Interviewer: The target is an SH3 domain-containing protein from Pontibacillus, possibly just one domain of it.

Target: MIFEVIKEHQSSQQEPIQLKVGDHVSFTDRLSGPEGWERWIYCYSDETKLEGWVPEQIIYKFKENQGVLMRDYVAKELDVKVGDKFQLIEELNGWIRGRLISSNEEGWLPKDYIEPSRE

Starting nanobody, numbered sequentially like the target: QVQLQESGGGLVQAGGSLRLSCVASGRTFSDDLMVWFRQAPGKERKFVAAITSVGTSYAESVKGRFTISRDNAKNTVHLQMNSLKPEDTAVYYCHSQLGPMGRAYWGKGTQVTVSS

A model of the two together, with the target as the first chain:
């Protein structure tokens, strides 16, 4: 499904957390928010030594404060301008992952920055 | 250049109070998630408290004792720490995150030491 960008965005993250299925992570105690952040957990990757916020839904917790990734995850945002066309792949925790048609680059945008394209 | 600078740490007896401050500069942080983490020697950084424009969250170990607040006019976040315990001893770090995938900013930390 093709979407159109309705709000400009420039990514600010230079070294986002990158995880692959099966990667081992440790994390701090999960918290009940604040609002908009309840389904995000702060993780430390054993494999890459990177750290960052990860959707809790993609982590299988096998021990207190430890888990494995159930799928690949790269916390990369897209740089976009109003009018850009965006192919949706998935939605997670208010964010949309997809591909920018013009560049074939994949990444994340807030759900509110896009709307369905008329063509 | 974006910077976060913590202050207000020090030595305090158990049962006492401290108030930490984190002053942000380089841009407005009113829409950021602002977070206090702490790190005891030899341990991972642990979440303490967070605040956004619409709410707060606390680690279970500090709930009821610590209060996070923000002053957007001064671009500052505070952590009021009451009923301090020796296990609260750590370096406290201020952390800023605009969105889950936005650039993370970290302060250099301020030492809090709670003696029994």
């Amino acid at each position: 499904m093709i979407f159109e960008v309705i709000k400009e965005h420039q990514s600010s993250q230079q070294e986002p957390i990158q995880l692959k299925v099966g990667d081992h992570v440790s994390f701090t105690d999960r918290l009940s928010g604040p609002e908009g952040w309840e389904r995000w957990i702060y993780c430390y990757s054993d494999e890459t030594k990177l750290e960052g916020w990860v959707p809790e839904q993609i982590i299988y917790k096998f021990k207190e404060n430890q888990g494995v990734l159930m799928r690949d995850y790269v916390a990369k945002e897209l740089d976009v301008k109003v009018g850009d066309k965006f192919q949706l792949i998935e939605e997670l925790n208010g964010w949309i992952r997809g591909r920018l048609i013009s560049s074939n680059e994949e990444g994340w945008l807030p759900k509110d920055y896009i709307e369905p394209s008329r063509e | 250049q974006v910077q976060l600078q913590e202050s207000g740490g020090g030595l305090v007896q158990a049962g006492g109070s401290l108030r930490l401050s984190c002053v942000a500069s380089g841009r407005t942080f009113s829409d950021d998630l602002m977070v206090w983490f702490r790190q005891a020697p030899g341990k991972e950084r642990k979440f303490v408290a967070a605040i956004t424009s619409v709410g707060t969250s606390y680690a279970e170990s500090v709930k009821g004792r610590f209060t996070i607040s923000r002053d957007n006019a001064k671009n500052t976040v505070h952590l009021q720490m009451n009923s301090l315990k020796p296990e609260d001893t750590a370096v406290y770090y201020c952390h800023s995150q605009l969105g889950p995938m936005g650039r993370a900013y970290w302060g250099k930390g301020t030492q809090v030491t709670v003696s029994s």

Designer: Every structure and outcome here is computed rather than measured.

Interviewer: The first trial is H95F. Before I order it, is it predicted to hurt binding?

Designer: No, it is predicted to help. The binder's CDR3 histidine only grazes target W53, whereas phenylalanine packs against both Y42 and W53. A nonpolar ring probably suits those aromatics better. Binder P100 also gains contact with W53, though binder F37 loses Y42 and Q97 stops packing on W53. H95F is carried forward.

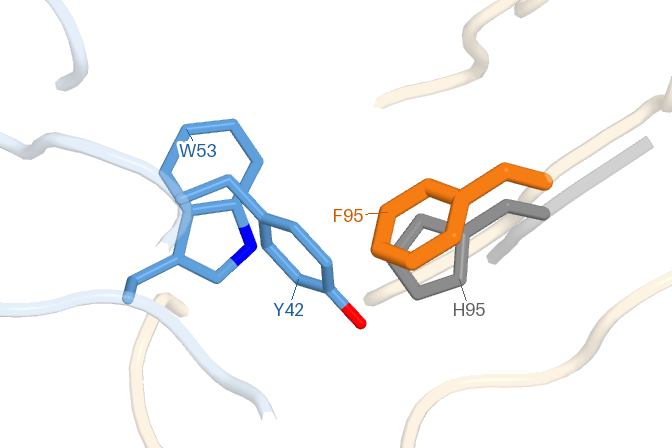
H95F beside target Y42 and W53, with the old side chain gray, the new one orange and target residues blue. These views use one predicted model apiece and draw its polar contacts as dashes; the discussion ignores those that don't recur across predictions.

Interviewer: How would you characterise the effect of T52Y/T56W/P100F on the bound state?

Designer: It is predicted to be greatly destabilised, with no reliable pose. Binder T52 rested on target P34, and P100 sat among W37, W40, W53 and W95. Three large rings may crowd the interface, but I cannot blame any one.

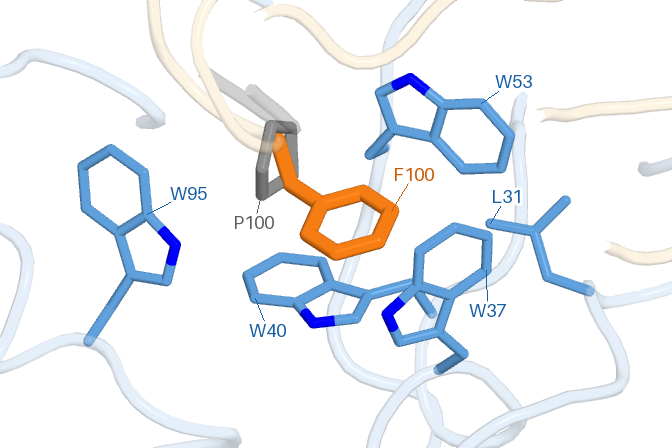
P100F with target L31, W37, W40, W53 and W95.

Interviewer: Does Q97L retain less predicted affinity than the best design so far?

Designer: Yes, far less, and its placement becomes uncertain. The binder's glutamine packs against target W37 and hydrogen-bonds to W53. Leucine cannot make that bond, which suggests that a polar group matters even among these rings.

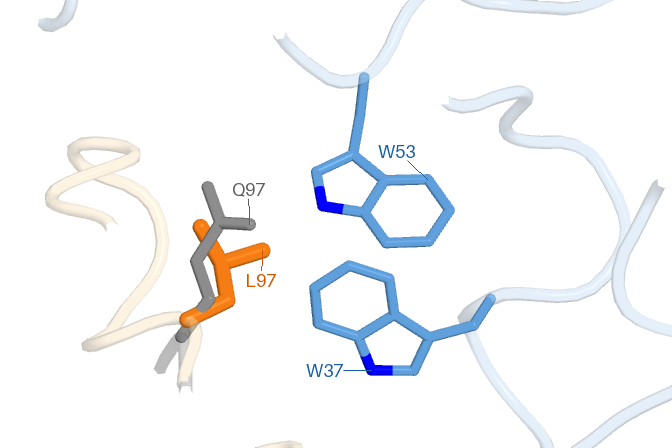
Q97L laid onto the earlier design's pose, with target W37 and W53.

Interviewer: Which way does predicted affinity move with G55N/Y58W?

Designer: It stays about level. In CDR2, N55 adds a hydrogen bond to the target's G33 backbone and packs on P34, which glycine only brushed. W58 finds no lasting contact, and binder S57 trades a hydrogen bond to target S32 for packing. Gains and losses may cancel, and neither edit is kept.

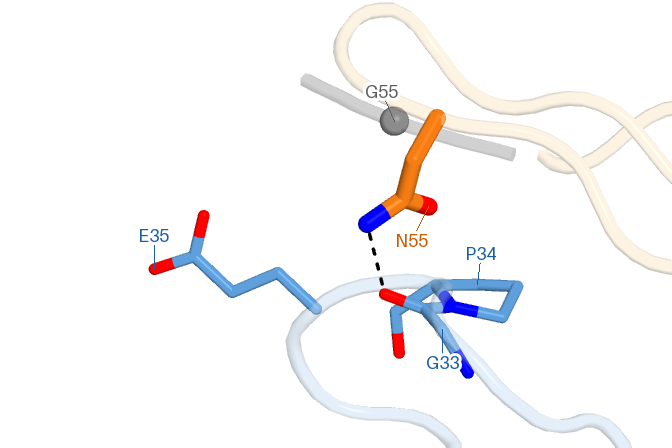
G55N with target G33, P34 and E35.

Interviewer: Should I expect M101N to hurt binding?

Designer: Yes, predicted binding suffers badly, and no convincing complex forms. The binder's methionine occupies a pocket made of target W40, Y73, A75, E77, W95 and W108. Asparagine is shorter and polar, probably a poor exchange against such aromatic walls.

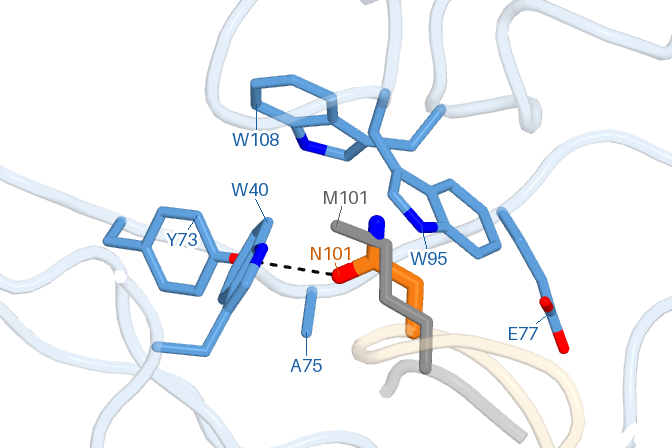
M101N with target W40, Y73, A75, E77, W95 and W108.

Interviewer: What does P100M/R103Y do to the bound state?

Designer: It is greatly destabilised in the prediction. M100 keeps target W37, W40 and W53 but loses W95. Y103 keeps the backbone hydrogen bond to target S12, while its packing shifts to Q13 and Q14. Other contacts even appear, so the contacts alone don't explain the size of the drop. Losing proline may loosen the loop.

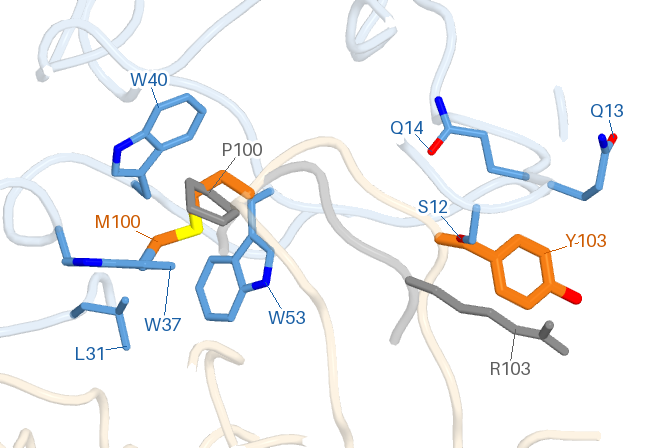
P100M/R103Y with target S12, Q13, Q14, W37, W40 and W53.

Interviewer: Does A50M/S57Q/F95I hold less predicted affinity than the best design so far?

Designer: Yes, much less, with no trustworthy pose. Binder S57 hydrogen-bonded to the backbone of target S32 and G33, A50 lay near L31 and P34, and F95 packed on Y42 and W53. Crowding that target loop or removing the ring could each contribute.

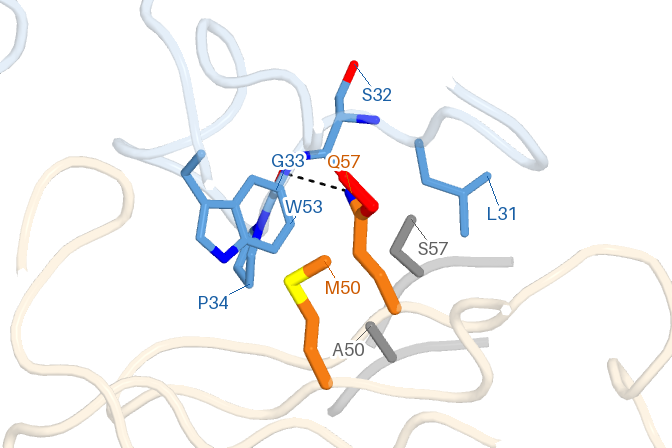
S57Q and A50M with target L31, S32, G33, P34 and W53.

Interviewer: Where does affinity go with Y58S/G99Y/P100D?

Designer: Sharply downward in the prediction, and the pose is unresolved. Binder Y58 and G99 had only glancing contacts. Replacing P100 with a charge among the target's tryptophans is plausibly costly, though this trial doesn't isolate it.

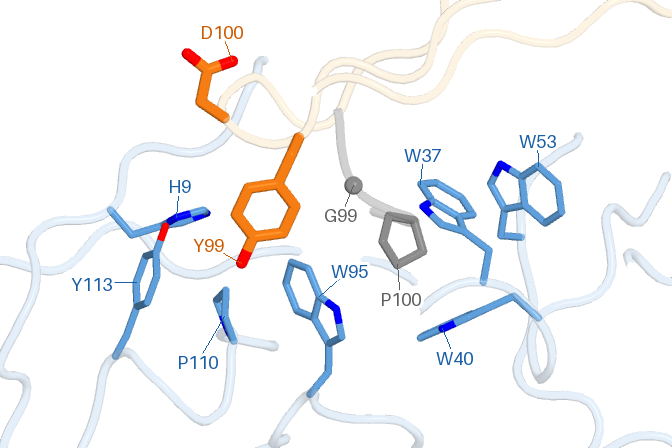
P100D and G99Y laid onto the earlier design's pose, with target residues including W37, W40, W53 and W95.

Interviewer: If I order S57R/R103P, is binding expected to suffer?

Designer: Yes, predicted binding is plainly weaker. R57 keeps the bonds to the target's S32 and G33 backbone, but brings its positive charge near target R30. P103 still touches target S12 but loses the backbone hydrogen bond. Binder F47, F95 and W106 also lose packing, despite gains elsewhere. Repulsion and the missing bond may both matter.

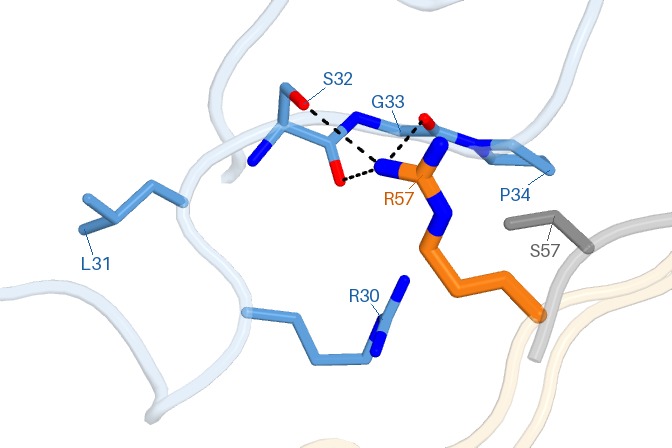
S57R with target R30, L31, S32, G33 and P34.

Interviewer: How does the bound state respond to S57F alone?

Designer: It is predicted to be strongly destabilised. The serine's hydrogen bonds to target S32 and G33 vanish, leaving phenylalanine against P34, and binder F95 loses target W53. Together with the glutamine and arginine variants, this suggests that the position prefers something small and polar.

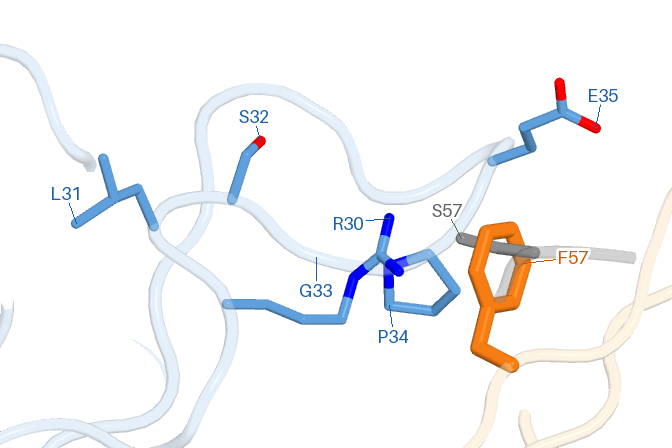
S57F with the target loop from R30 to E35.

Interviewer: Does L33F keep less predicted affinity than the best design so far?

Designer: Yes, far less, and it cannot be placed with confidence. The binder's CDR1 leucine fits against target P34, W37 and W53. Phenylalanine is also hydrophobic, so its size or flat shape is the likelier problem.

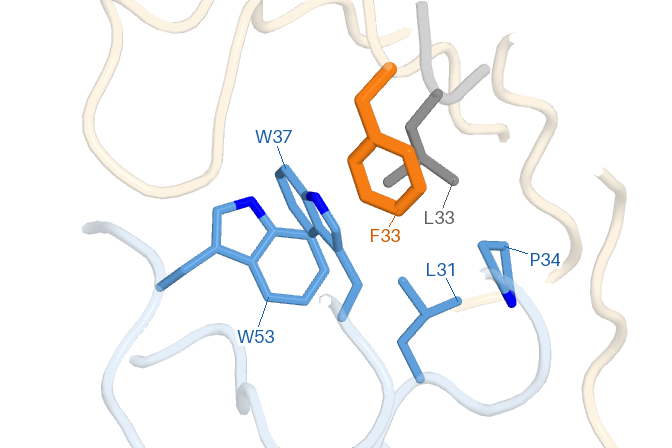
L33F with target L31, P34, W37 and W53.

Interviewer: In which direction does G55W/M101Y/G102S move predicted affinity?

Designer: Clearly downward. Yet W55 spreads over target L31, G33, P34, E35 and W37, and Y101 keeps the methionine's pocket contacts while adding a hydrogen bond to Y73. S102 scarcely touches the target. Binder T52 loses P34 and P100 loses W53, so the added bulk may displace its neighbours.

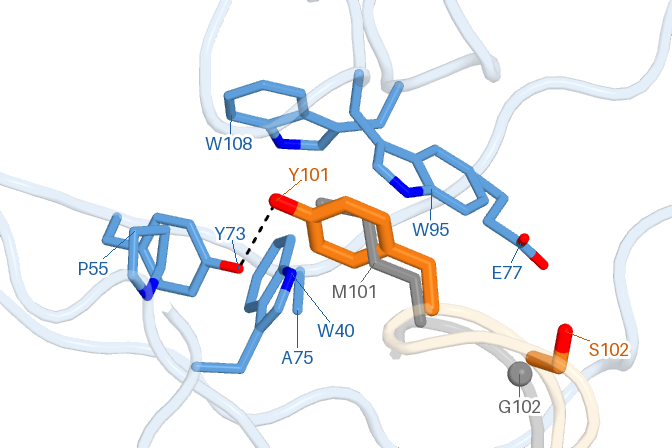
M101Y and G102S with target residues including W40, Y73, E77, W95 and W108.

Interviewer: Would L33Y/P100I/R103A harm binding?

Designer: Yes, severely according to the prediction, which settles on no dependable pose. Binder L33 and P100 both packed on target W37 and W53, and R103 lay against S12. The ring at 33 echoes L33F, but the other edits could contribute too.

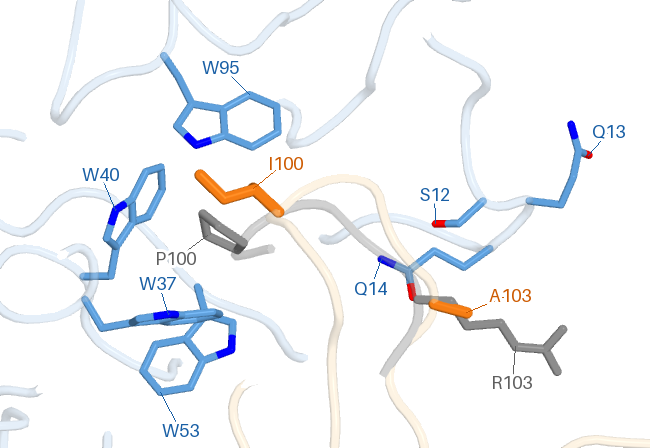
P100I and R103A laid onto the earlier design's pose, with target residues including S12, W37, W40, W53 and W95.

Interviewer: How would you describe the bound state with A50M/M101S?

Designer: Heavily destabilised in the model, with no clear arrangement. Serine probably leaves the pocket around target W40, W95 and W108 underfilled, as asparagine may have. Methionine at binder position 50 might also crowd target L31.

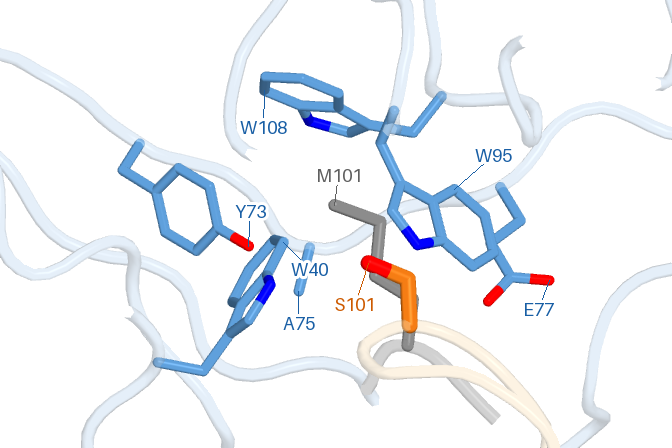
M101S with target W40, Y73, A75, E77, W95 and W108.

Interviewer: Is less affinity predicted for A50P/T52V/G102E than for the best design so far?

Designer: Yes, much less, and the docking is unreliable. Proline could distort the binder's strand at 50, valine removes the hydroxyl at 52 beside target P34, and glutamate replaces a glycine near the target's acidic E77. These possibilities can't be separated.

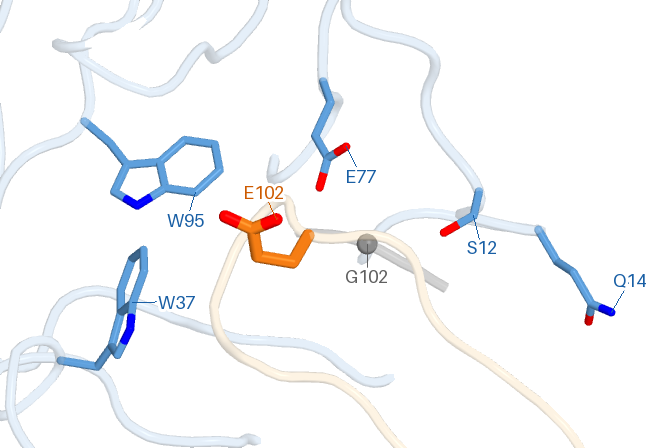
G102E with target S12, Q14, W37, E77 and W95.

Interviewer: Which way does L33G/G55F take predicted affinity?

Designer: Steeply down, without a credible pose. Glycine removes the side chain that met target P34, W37 and W53, while F55 adds bulk near P34. Considering all the variants at binder position 33, I infer that leucine's intermediate size suits it.

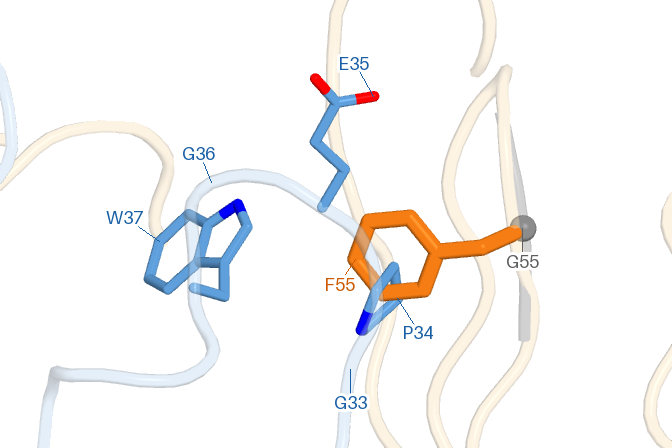
G55F laid onto the earlier design's pose, with the target loop from G33 to W37.

Interviewer: Before L98I goes on an order sheet, does it hurt predicted binding?

Designer: No, it is essentially neutral. Either side chain only skims target W37, so the different branching probably matters little. The binder keeps L98.

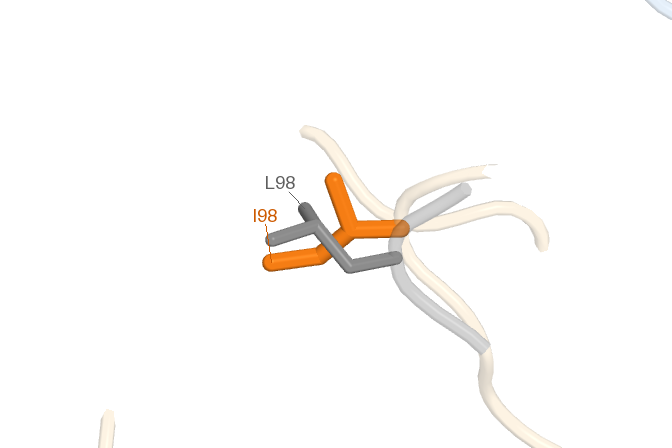
L98I, with no target residue close enough to be drawn.

Interviewer: What is the impact of T52N/V54R on the bound state?

Designer: It is predicted to be stabilised. Binder position 52 moves from packing on target P34 to packing on E35 and hydrogen-bonding to its backbone. R54 packs on E35, which valine hardly reached. Their opposite charges may help, though no salt bridge shows. Binder L33 gains target L31 and E35, and F37 regains Y42, while S57 loses a bond to S32. Both edits are carried forward, sharing the credit.

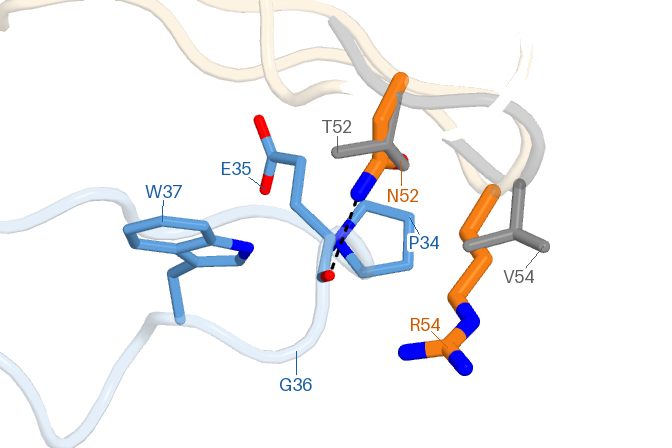
T52N/V54R with target P34, E35, G36 and W37.

Interviewer: Does T56K/G99T/M101L retain less predicted affinity than the best design so far?

Designer: No, it holds more. T99 packs on target W95, which glycine barely reached, while binder P100 gives up that contact. L101 loses Y73 but keeps the rest of the pocket, apparently supplying enough nonpolar bulk. K56, like the threonine, stays at the interface's edge. All three edits are kept, and none can be singled out.

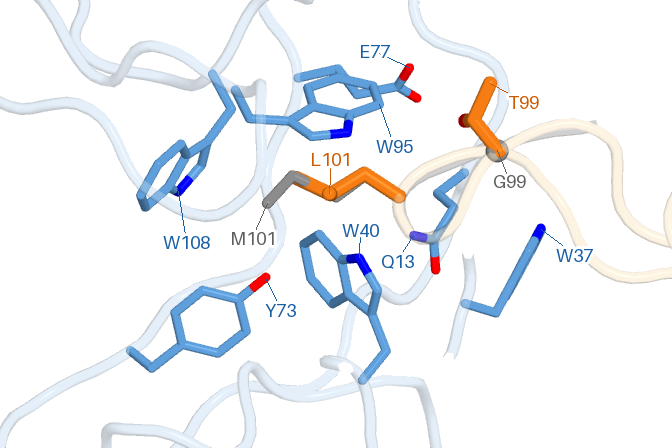
M101L and G99T with target residues including W37, W40, Y73, W95 and W108.

Interviewer: Which design is best overall?

Designer: That one, combining T52N/V54R/T56K/H95F/G99T/M101L. It has a confidently modelled interface and far better predicted binding than the start.

Final sequence: QVQLQESGGGLVQAGGSLRLSCVASGRTFSDDLMVWFRQAPGKERKFVAAINSRGKSYAESVKGRFTISRDNAKNTVHLQMNSLKPEDTAVYYCFSQLTPLGRAYWGKGTQVTVSS

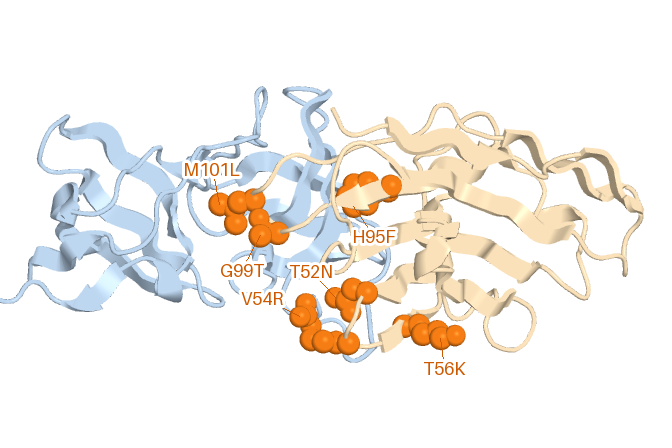
The final complex, with the target pale blue, the binder pale orange and side chains that differ from the start as orange spheres.

Interviewer: What does this target want from a binder?

Designer: The predictions favor well-fitted nonpolar side chains against its aromatic surface. That means binder L33 against target W37 and W53, F95 against Y42 and W53, and leucine or methionine at 101 in the pocket of W40, W95 and W108. P100 looks worth keeping, although it is never changed alone.

They also favor specific polar contacts: binder Q97 with target W53, R103's backbone with S12, and N52 and a small S57 with E35, alongside R54. The binder's framework contributes too, with F37 and W106 on target Y42, F47 on L31, and R45 forming a salt bridge with E51.

They argue against rings at binder position 33, bulk at 57, small polar residues at 101 and removing the hydrogen bond at 97. Extra contacts alone do not ensure better predicted binding.